Designing a nanobody against a Clostridium perfringens Crp/Fnr regulator

The surface this nanobody covers is made mostly of loops. It takes in the start of the target chain, the adjoining piece of helix, and loop segments from further along the sequence. The target is a Crp/Fnr family transcriptional regulator from Clostridium perfringens, or possibly one domain of it.

Target sequence: MKELYNLKQVLSHLEIYPNDKFERVNDEDFIIFRGHFGEIMYKIKGSKFARQLPYFNYTQDLFTKCE

Starting nanobody: QVQLVESGGGSVQAGGSLRLSCAASGNTFSIFVYGWFRQAPGKEREGVAALFTGLRIKYYADSVKGRFTVSLDNAKNTVYLQMNSLKPEDTALYYCAAQVYYDPDVPIRESSFGYWGQGTQVTVSA

Predicted structure:
């Protein structure tokens, strides 16, 4: 089983490992990563566009670390 | 204290189906996650599915996505694993497991599950 992270755990992990990425459980195209200026971003796989993560919308979600 | 008892294992030919059951008893209202794990001979145990009672989220390992379905009957405190399109590589001892304590600071992993059943054998022949 992949380790399952909540959003707080994702954010804490990215402070230590800033190049890691996370995908949302049950929405594998949704990718969270740390942006160039240290902000937390998300994008949909295949899209060129990334946006800042609206944290309040994902507090009830789980994520897995991308390999 | 929580007790878990698996049932429904058996032998089936490739392409067949089985439904595993896990009857939970004891302090079942405190269960945060039900998990299904499996271990083939000579291999490490792996998690195949999980069901989060409060979040209503279901997780599946990539190797079983689209073939296995986890569900919960709250009235019976019984979790099910419906296994379809079975392959010989699905042959393993299958365990039901439960996590009672949720630690928001630690990612959920196999070691997060404190209660385990005895296991039920699934054998898939070619």
């Amino acid at each position: 089983m992949k380790e399952l992270y909540n959003l707080k755990q994702v954010l804490s992990h990215l402070e230590i490992y800033p190049n890691d990425k996370f995908e949302r459980v049950n929405d594998e195209d949704f990718i969270i990563f740390r942006g160039h200026f240290g902000e937390i971003m998300y994008k949909i796989k295949g899209s060129k566009f990334a946006r800042q993560l609206p944290y309040f919308n994902y507090t009830q979600d789980l994520f897995t670390k991308c390999e | 204290q929580v007790q878990l008892v698996e049932s429904g294992g058996g032998s089936v030919q490739a392409g067949g189906s089985l439904r595993l059951s896990c009857a939970a008893s004891g302090n079942t209202f405190s269960i945060f996650v039900y998990g299904w794990f499996r271990q083939a001979p000579g291999k490490e145990r792996e998690g195949v599915a999980a069901l989060f009672t409060g979040l209503r989220i279901k997780y599946y390992a990539d190797s079983v996505k689209g073939r296995f379905t986890v569900s919960l009957d709250n009235a019976k405190n019984t979790v099910y694993l419906q296994m379809n399109s079975l392959k010989p590589e699905d042959t393993a001892l299958y365990y039901c497991a439960a996590q009672v304590y949720y630690d928001p600071d630690v990612p959920i992993r196999e070691s997060s599950f404190g209660y385990w059943g005895q296991g039920t054998q699934v054998t898939v022949s070619a």

All structures and outcomes here are computed predictions, and none has been measured. Residues are numbered sequentially along each chain, without an antibody numbering scheme.

At the start, the binder's CDR2 loop gathers Phe52, Leu55 and Ile57 around target Leu62, while its Tyr59 lies against target Met1 and Leu4. Its CDR3 loop follows the target's opening residues, making hydrogen bonds and pairing charges with target Glu3 and Lys8. Each candidate makes one or more replacements in the best design so far and is compared with that design.

If the binder carried tyrosine 59 to isoleucine, would it bind more strongly?

Prediction: No, binding would weaken greatly. Binder Tyr59 rests on target Met1 and Leu4 and hydrogen-bonds to the backbone of target Lys2. Isoleucine is shorter and has no hydroxyl, so it probably cannot do both jobs, and the candidate has no reliable placement on the target.

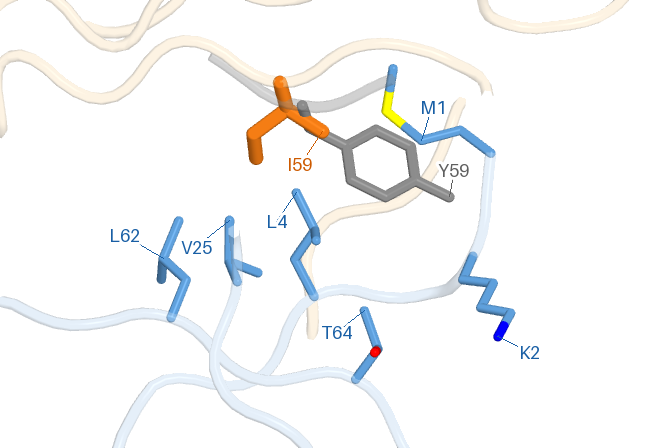
Tyrosine 59 to isoleucine near target Met1, Lys2 and Leu4, with the old side chain gray, the new one orange and the target's residues blue. Dashes in these pictures mark polar contacts in a single prediction; the discussion ignores those that don't recur across predictions.

How does a candidate with tyrosine 102 to tryptophan and isoleucine 108 to glycine compare with the starting design?

Prediction: It binds far more weakly, and its position becomes uncertain. Binder Tyr102 normally hydrogen-bonds to target Asn6, and binder Ile108 pairs backbone to backbone with target Leu4. Tryptophan lacks the hydroxyl, and glycine may loosen the loop; either could be responsible.

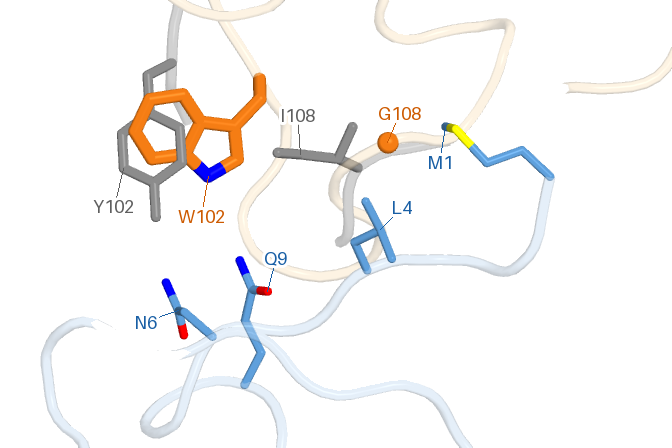
Tyrosine 102 to tryptophan and isoleucine 108 to glycine, overlaid on the earlier pose, with target Leu4 and Asn6.

What do lysine 58 to leucine and phenylalanine 113 to leucine do to binding?

Prediction: They weaken it sharply, leaving no dependable complex. Binder Lys58 bonds to target Asn26 through its backbone, which leucine could also do, so that contact does not explain the loss. Binder Phe113 leans on target Met1, and a smaller side chain might cover it less well.

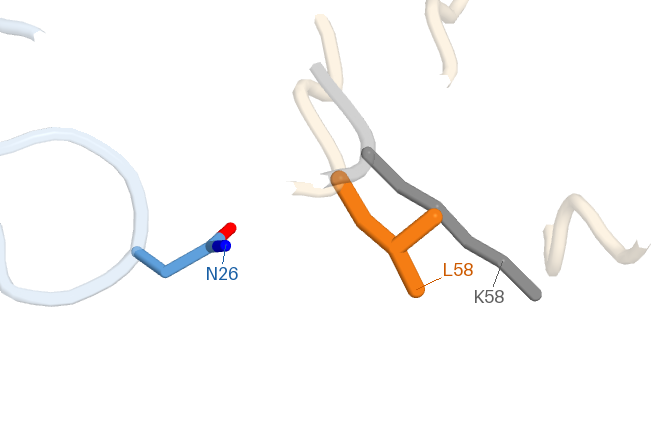
Lysine 58 to leucine beside target Asn26.

Is it true that proline 104 to aspartate would leave binding unaffected?

Prediction: No, binding would drop. The backbone of binder Pro104 hydrogen-bonds to target Asn6 and Gln9. An acid looks suited to nearby target Lys8, but this candidate yields no trustworthy arrangement in which to see such a pairing. In this sequence, losing proline's stiffness may cost more than the charge offers.

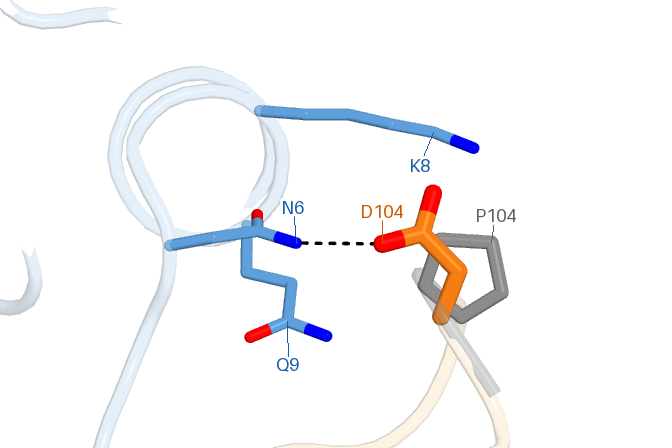
Proline 104 to aspartate with target Asn6, Lys8 and Gln9.

Would lysine 58 to leucine together with proline 107 to serine strengthen binding?

Prediction: No, it would be much weaker, with no clear docking position. Binder Pro107 sits against target Tyr5 and Gln9, and serine gives up its rigid, nonpolar ring. Leucine at binder position 58, beside target Asn26, also appears in an earlier weak candidate, so serine cannot take the blame alone.

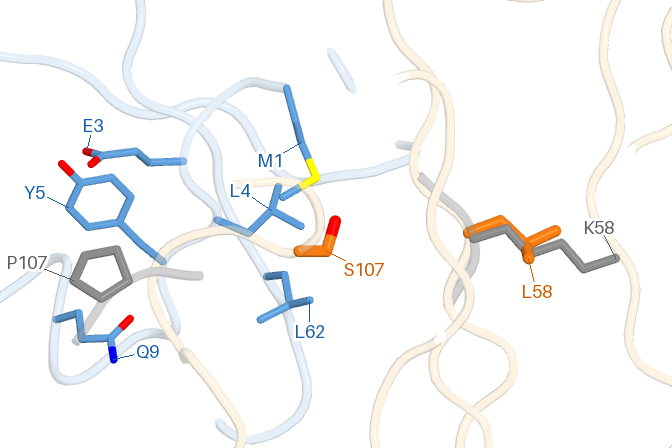
Proline 107 to serine and lysine 58 to leucine, overlaid on the earlier pose, with target residues including Tyr5 and Gln9.

How does the binder fare with phenylalanine 52 to isoleucine, proline 104 to aspartate and valine 106 to lysine?

Prediction: It binds more tightly, and all three replacements are carried forward. Binder Asp104 keeps the backbone bond to target Gln9, hydrogen-bonds to target Asn6, and now lies against target Lys8 and forms a salt bridge with it. Binder Lys106 keeps valine's backbone bond to target Gln9, while binder Ile52 retains target Leu62 but loses target Leu4. Elsewhere, binder Tyr59 gains packing against target Lys2, and binder Pro107 loses its contact with target Gln9.

The salt bridge is a tempting explanation, but the same aspartate alone lowers predicted binding. Its effect seems to depend on its companions, and the credit belongs to the combination.

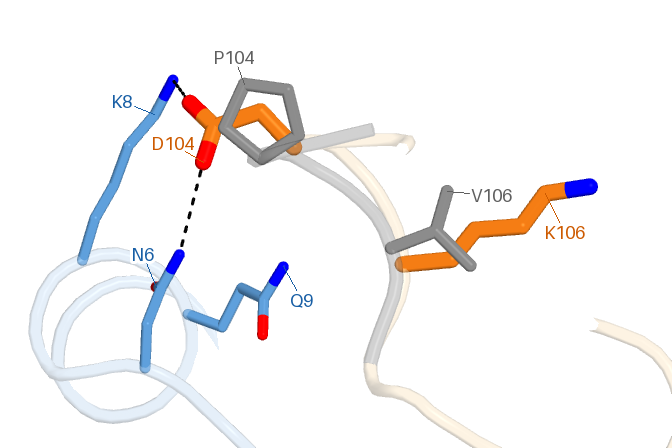
Proline 104 to aspartate and valine 106 to lysine with target Asn6, Lys8 and Gln9.

What happens to binding with tyrosine 102 to methionine and aspartate 104 to glutamate?

Prediction: It falls steeply, and the binder cannot be placed with any certainty. Methionine has no hydroxyl to offer target Asn6, the partner of binder Tyr102. Glutamate keeps the charge facing target Lys8, but its extra length may spoil the geometry.

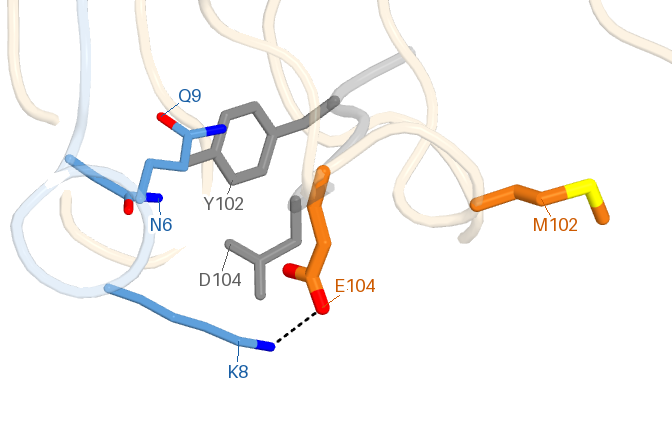
Aspartate 104 to glutamate and tyrosine 102 to methionine with target Asn6, Lys8 and Gln9.

Would glutamine 99 to leucine leave binding as it is?

Prediction: No, binding would rise, and the leucine is kept. Neither residue at this CDR3 position makes a lasting contact with the target, so contacts do not explain the gain. An effect on the loop's own shape is possible.

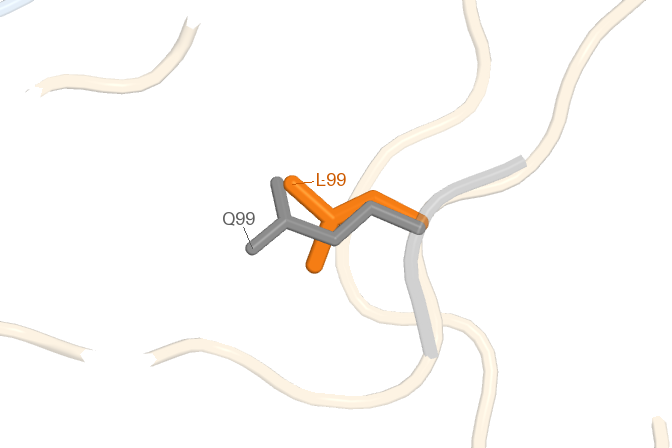
Glutamine 99 to leucine, with no target residue close enough to draw.

If the binder carried aspartate 105 to isoleucine, lysine 106 to tyrosine and proline 107 to isoleucine, would binding get stronger?

Prediction: No, it would weaken greatly. Binder Asp105 forms a salt bridge with target Lys8, whereas isoleucine there only grazes target Gln9, and binder Asp104 loses its bridge too. Binder Tyr106 preserves the backbone bond to target Gln9. Packing actually spreads: binder Ile107 reaches target Glu3 and Gln9 as well as Tyr5, and binder Ile108 settles against target Leu4. The added packing apparently cannot make up for the lost charge pairing.

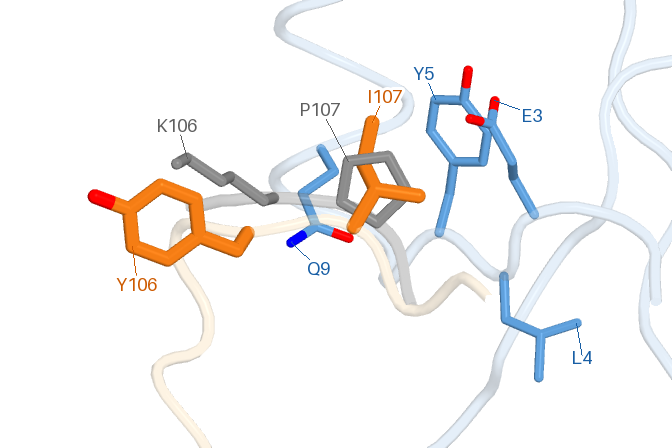
Proline 107 to isoleucine and lysine 106 to tyrosine with target Glu3, Leu4, Tyr5 and Gln9.

How does phenylalanine 29 to serine compare with the best design so far?

Prediction: It binds about equally well, and the phenylalanine stays. This CDR1 position has no steady contact with the target before or after, which may be why such a large chemical change matters so little.

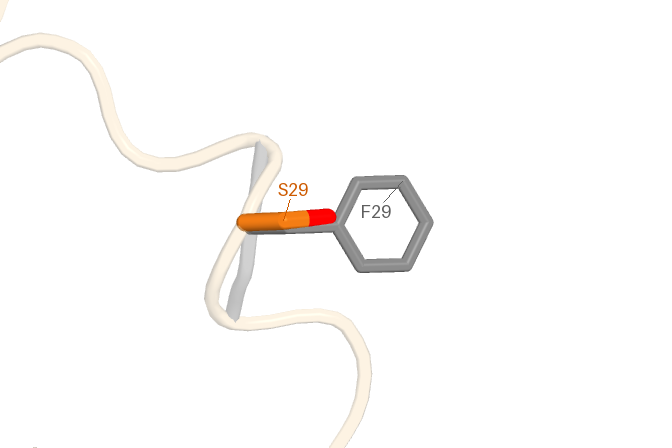
Phenylalanine 29 to serine, with no target residue near enough to show.

What do isoleucine 52 to threonine, tyrosine 59 to arginine and aspartate 104 to threonine do to binding?

Prediction: They weaken it severely, and no convincing complex emerges. Threonine brings a polar group toward target Leu62, arginine brings a charge to the nonpolar patch of target Met1 and Leu4, and target Lys8 loses an acidic partner. Any of these could contribute.

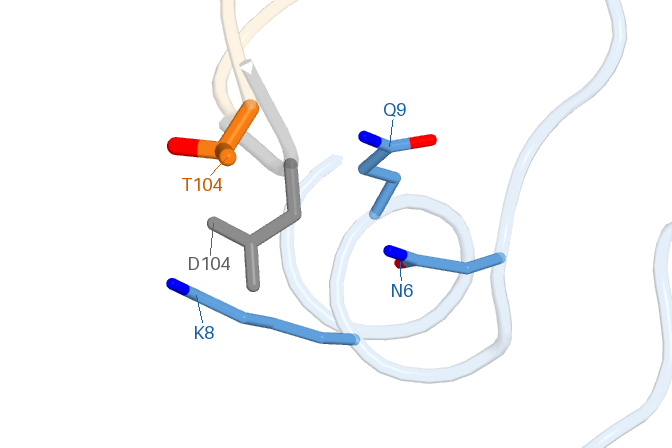
Aspartate 104 to threonine, overlaid on the earlier pose, with target Asn6, Lys8 and Gln9.

Is binding indifferent to aspartate 104 to leucine, aspartate 105 to leucine and proline 107 to tyrosine?

Prediction: No, it drops a long way, and the binding arrangement is unresolved. Leucines cannot replace the salt bridges to target Lys8, and tyrosine puts a bulky ring where the binder's proline meets target Tyr5. Again, trading this loop's charges for hydrophobic surface seems unhelpful.

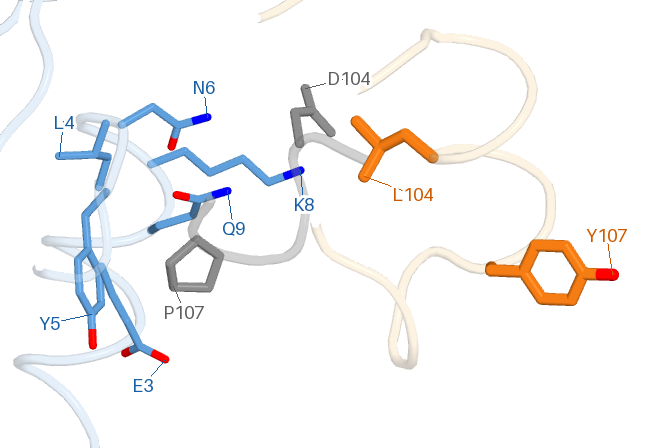
Aspartate 104 to leucine and proline 107 to tyrosine, overlaid on the earlier pose, with target Tyr5, Lys8 and Gln9.

Would proline 107 to lysine, isoleucine 108 to threonine and phenylalanine 113 to tyrosine tighten binding?

Prediction: No, it would be far looser, with no well-defined fit. The original binder residues meet target Tyr5, the backbone of target Leu4 and target Met1, respectively. Each replacement is more polar, which may suit this stretch poorly, and losing proline could unsettle the neighbouring backbone bond.

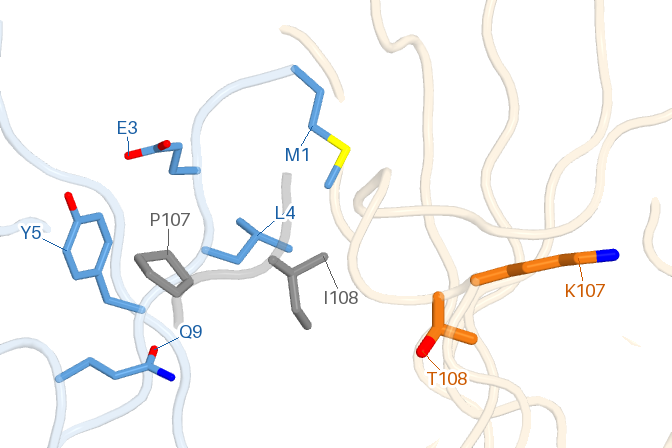
Proline 107 to lysine and isoleucine 108 to threonine, overlaid on the earlier pose, with target Met1, Leu4 and Tyr5.

How well does a candidate with isoleucine 52 to threonine, isoleucine 57 to lysine and arginine 109 to lysine bind?

Prediction: Much more weakly than the best design so far, and its placement is doubtful. Both binder isoleucines touch target Leu62, so polar replacements probably erode that hydrophobic patch, even though position 57 also borders the acidic target Asp61. Binder Arg109 lies along target Glu3 and forms a salt bridge with it; lysine keeps the charge but lacks arginine's broad, flat tip.

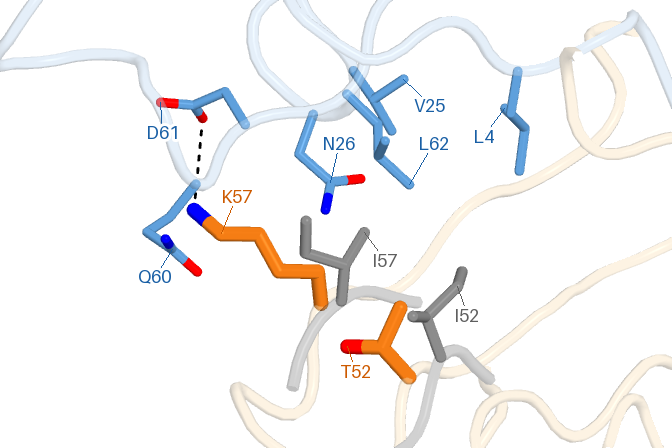
Isoleucine 57 to lysine and isoleucine 52 to threonine with target Val25, Asp61 and Leu62.

What is the effect of tyrosine 59 to phenylalanine, isoleucine 108 to leucine and arginine 109 to histidine?

Prediction: Binding weakens greatly, and no reliable interface remains to inspect. Phenylalanine lacks the hydroxyl for bonding to the backbone of target Lys2. Histidine, shorter and mostly neutral, is probably a poor partner for target Glu3. Leucine could in principle keep the backbone bond to target Leu4, but the effects cannot be separated.

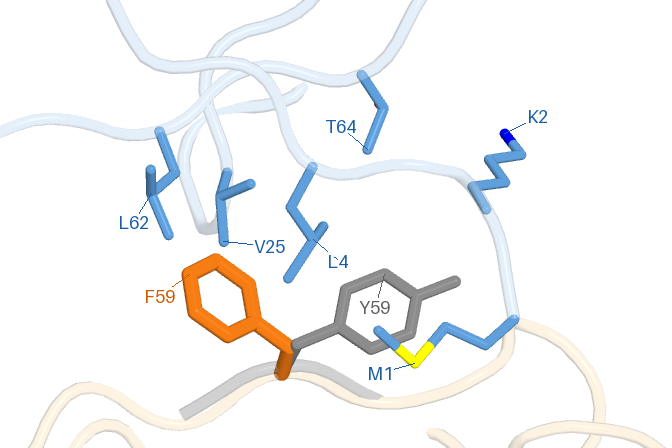
Tyrosine 59 to phenylalanine, overlaid on the earlier pose, with target Met1, Lys2 and Leu4.

Is it true that valine 33 to alanine and tyrosine 101 to asparagine would leave binding unchanged?

Prediction: No, binding would rise, and both replacements are carried forward. Neither binder position, the first in CDR1 and the second in CDR3, touches the target steadily before or after, so the contacts offer no explanation. Smaller side chains might let the loops settle more comfortably.

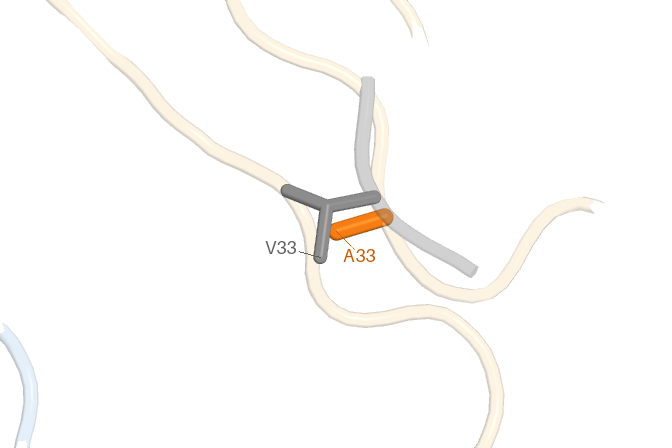
Valine 33 to alanine, with no target residue within drawing distance.

If the binder carried leucine 99 to glutamate, aspartate 104 to proline and aspartate 105 to asparagine, would it hold the target more strongly?

Prediction: No, binding would weaken. Binder Pro104 makes backbone bonds to target Asn6 and Gln9, and binder Asn105 merely brushes target Gln9, so the salt bridges to target Lys8 are gone. Binder Leu55 also loses touch with target Gln60. Lost charge pairing is a likely cause, though binder Glu99, still without steady target contact, also displaces a helpful leucine.

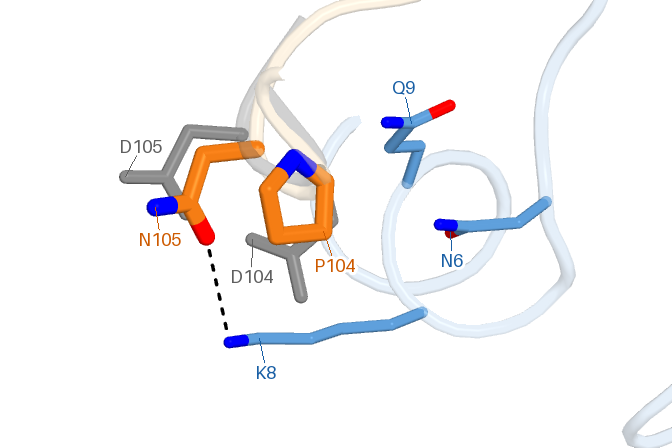
Aspartate 104 to proline and aspartate 105 to asparagine with target Asn6, Lys8 and Gln9.

How does lysine 58 to arginine compare with the best design so far?

Prediction: It binds about the same, and lysine is retained. Both residues hydrogen-bond to target Asn26 through the backbone and both are positive, so the target probably sees little difference.

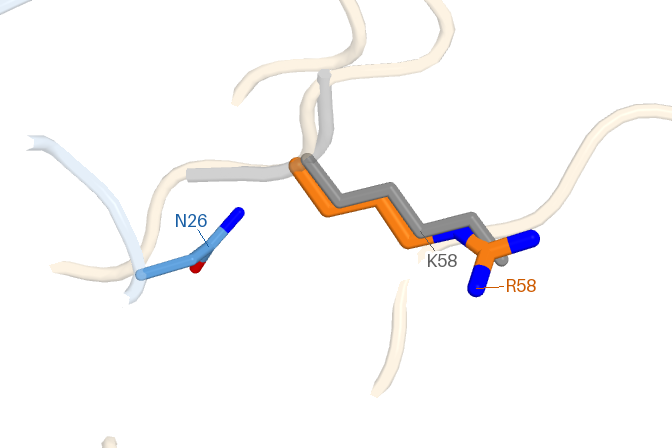
Lysine 58 to arginine beside target Asn26.

What do tyrosine 59 to methionine and tyrosine 102 to arginine do to binding?

Prediction: They weaken it greatly, leaving the binder's position in doubt. Binder Tyr59 covers target Met1, Lys2 and Leu4, and methionine can copy neither its ring nor its hydrogen bond. Arginine replaces a partner of target Asn6 and may bring an unwelcome positive charge toward target Lys8.

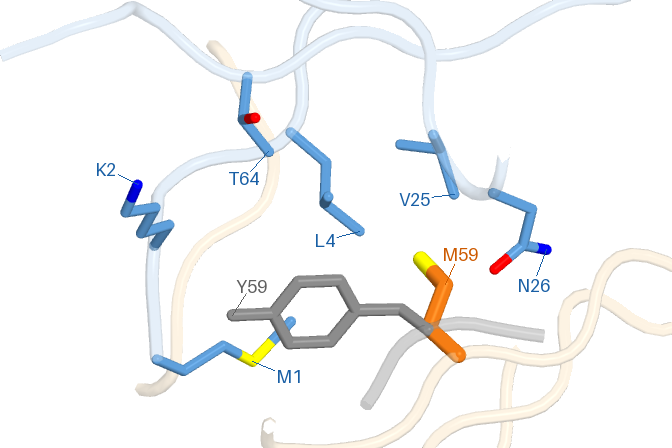
Tyrosine 59 to methionine with target Met1, Lys2 and Leu4.

The best design overall, predicted to bind far better than the start, combines valine 33 to alanine, phenylalanine 52 to isoleucine, glutamine 99 to leucine, tyrosine 101 to asparagine, proline 104 to aspartate and valine 106 to lysine. Its interface is modelled with confidence.

Final nanobody: QVQLVESGGGSVQAGGSLRLSCAASGNTFSIFAYGWFRQAPGKEREGVAALITGLRIKYYADSVKGRFTVSLDNAKNTVYLQMNSLKPEDTALYYCAALVNYDDDKPIRESSFGYWGQGTQVTVSA

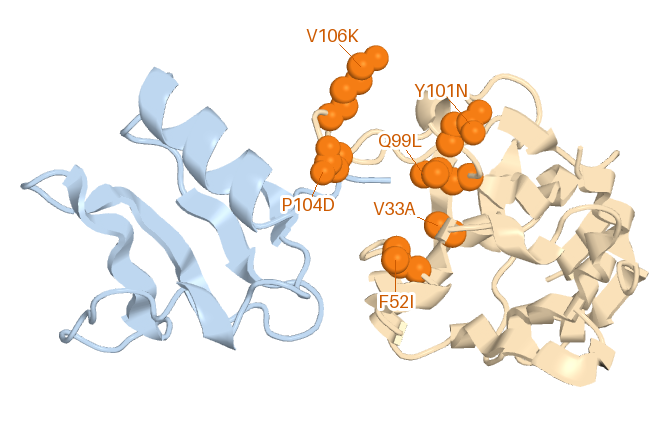
The whole final complex, with the target pale blue, the binder pale orange and the side chains that differ from the start as orange spheres.

So what does this target want from a binder? In CDR2, the predictions favor nonpolar side chains at positions 52, 55 and 57 around target Leu62. They favor tyrosine at 59, with a ring for target Met1 and Leu4 and a hydroxyl for the backbone of target Lys2. Binder position 58 accepts lysine or arginine, and the binder's framework Lys65, never varied, pairs with target Glu28.

In CDR3, they favor aspartates at 104 and 105 facing target Lys8, with the caution that Asp104 is favored only alongside binder Ile52 and Lys106. They also favor keeping binder Tyr102 for target Asn6, Arg109 for target Glu3, and Pro107 and Ile108 along target Tyr5 and Leu4, although these residues are only ever replaced in combinations. Away from direct contact, they favor binder Leu99 and the pairing of Ala33 with Asn101.

The predictions argue against replacing binder Tyr59, putting polar side chains against target Leu62, or giving up salt bridges in return for more hydrophobic packing.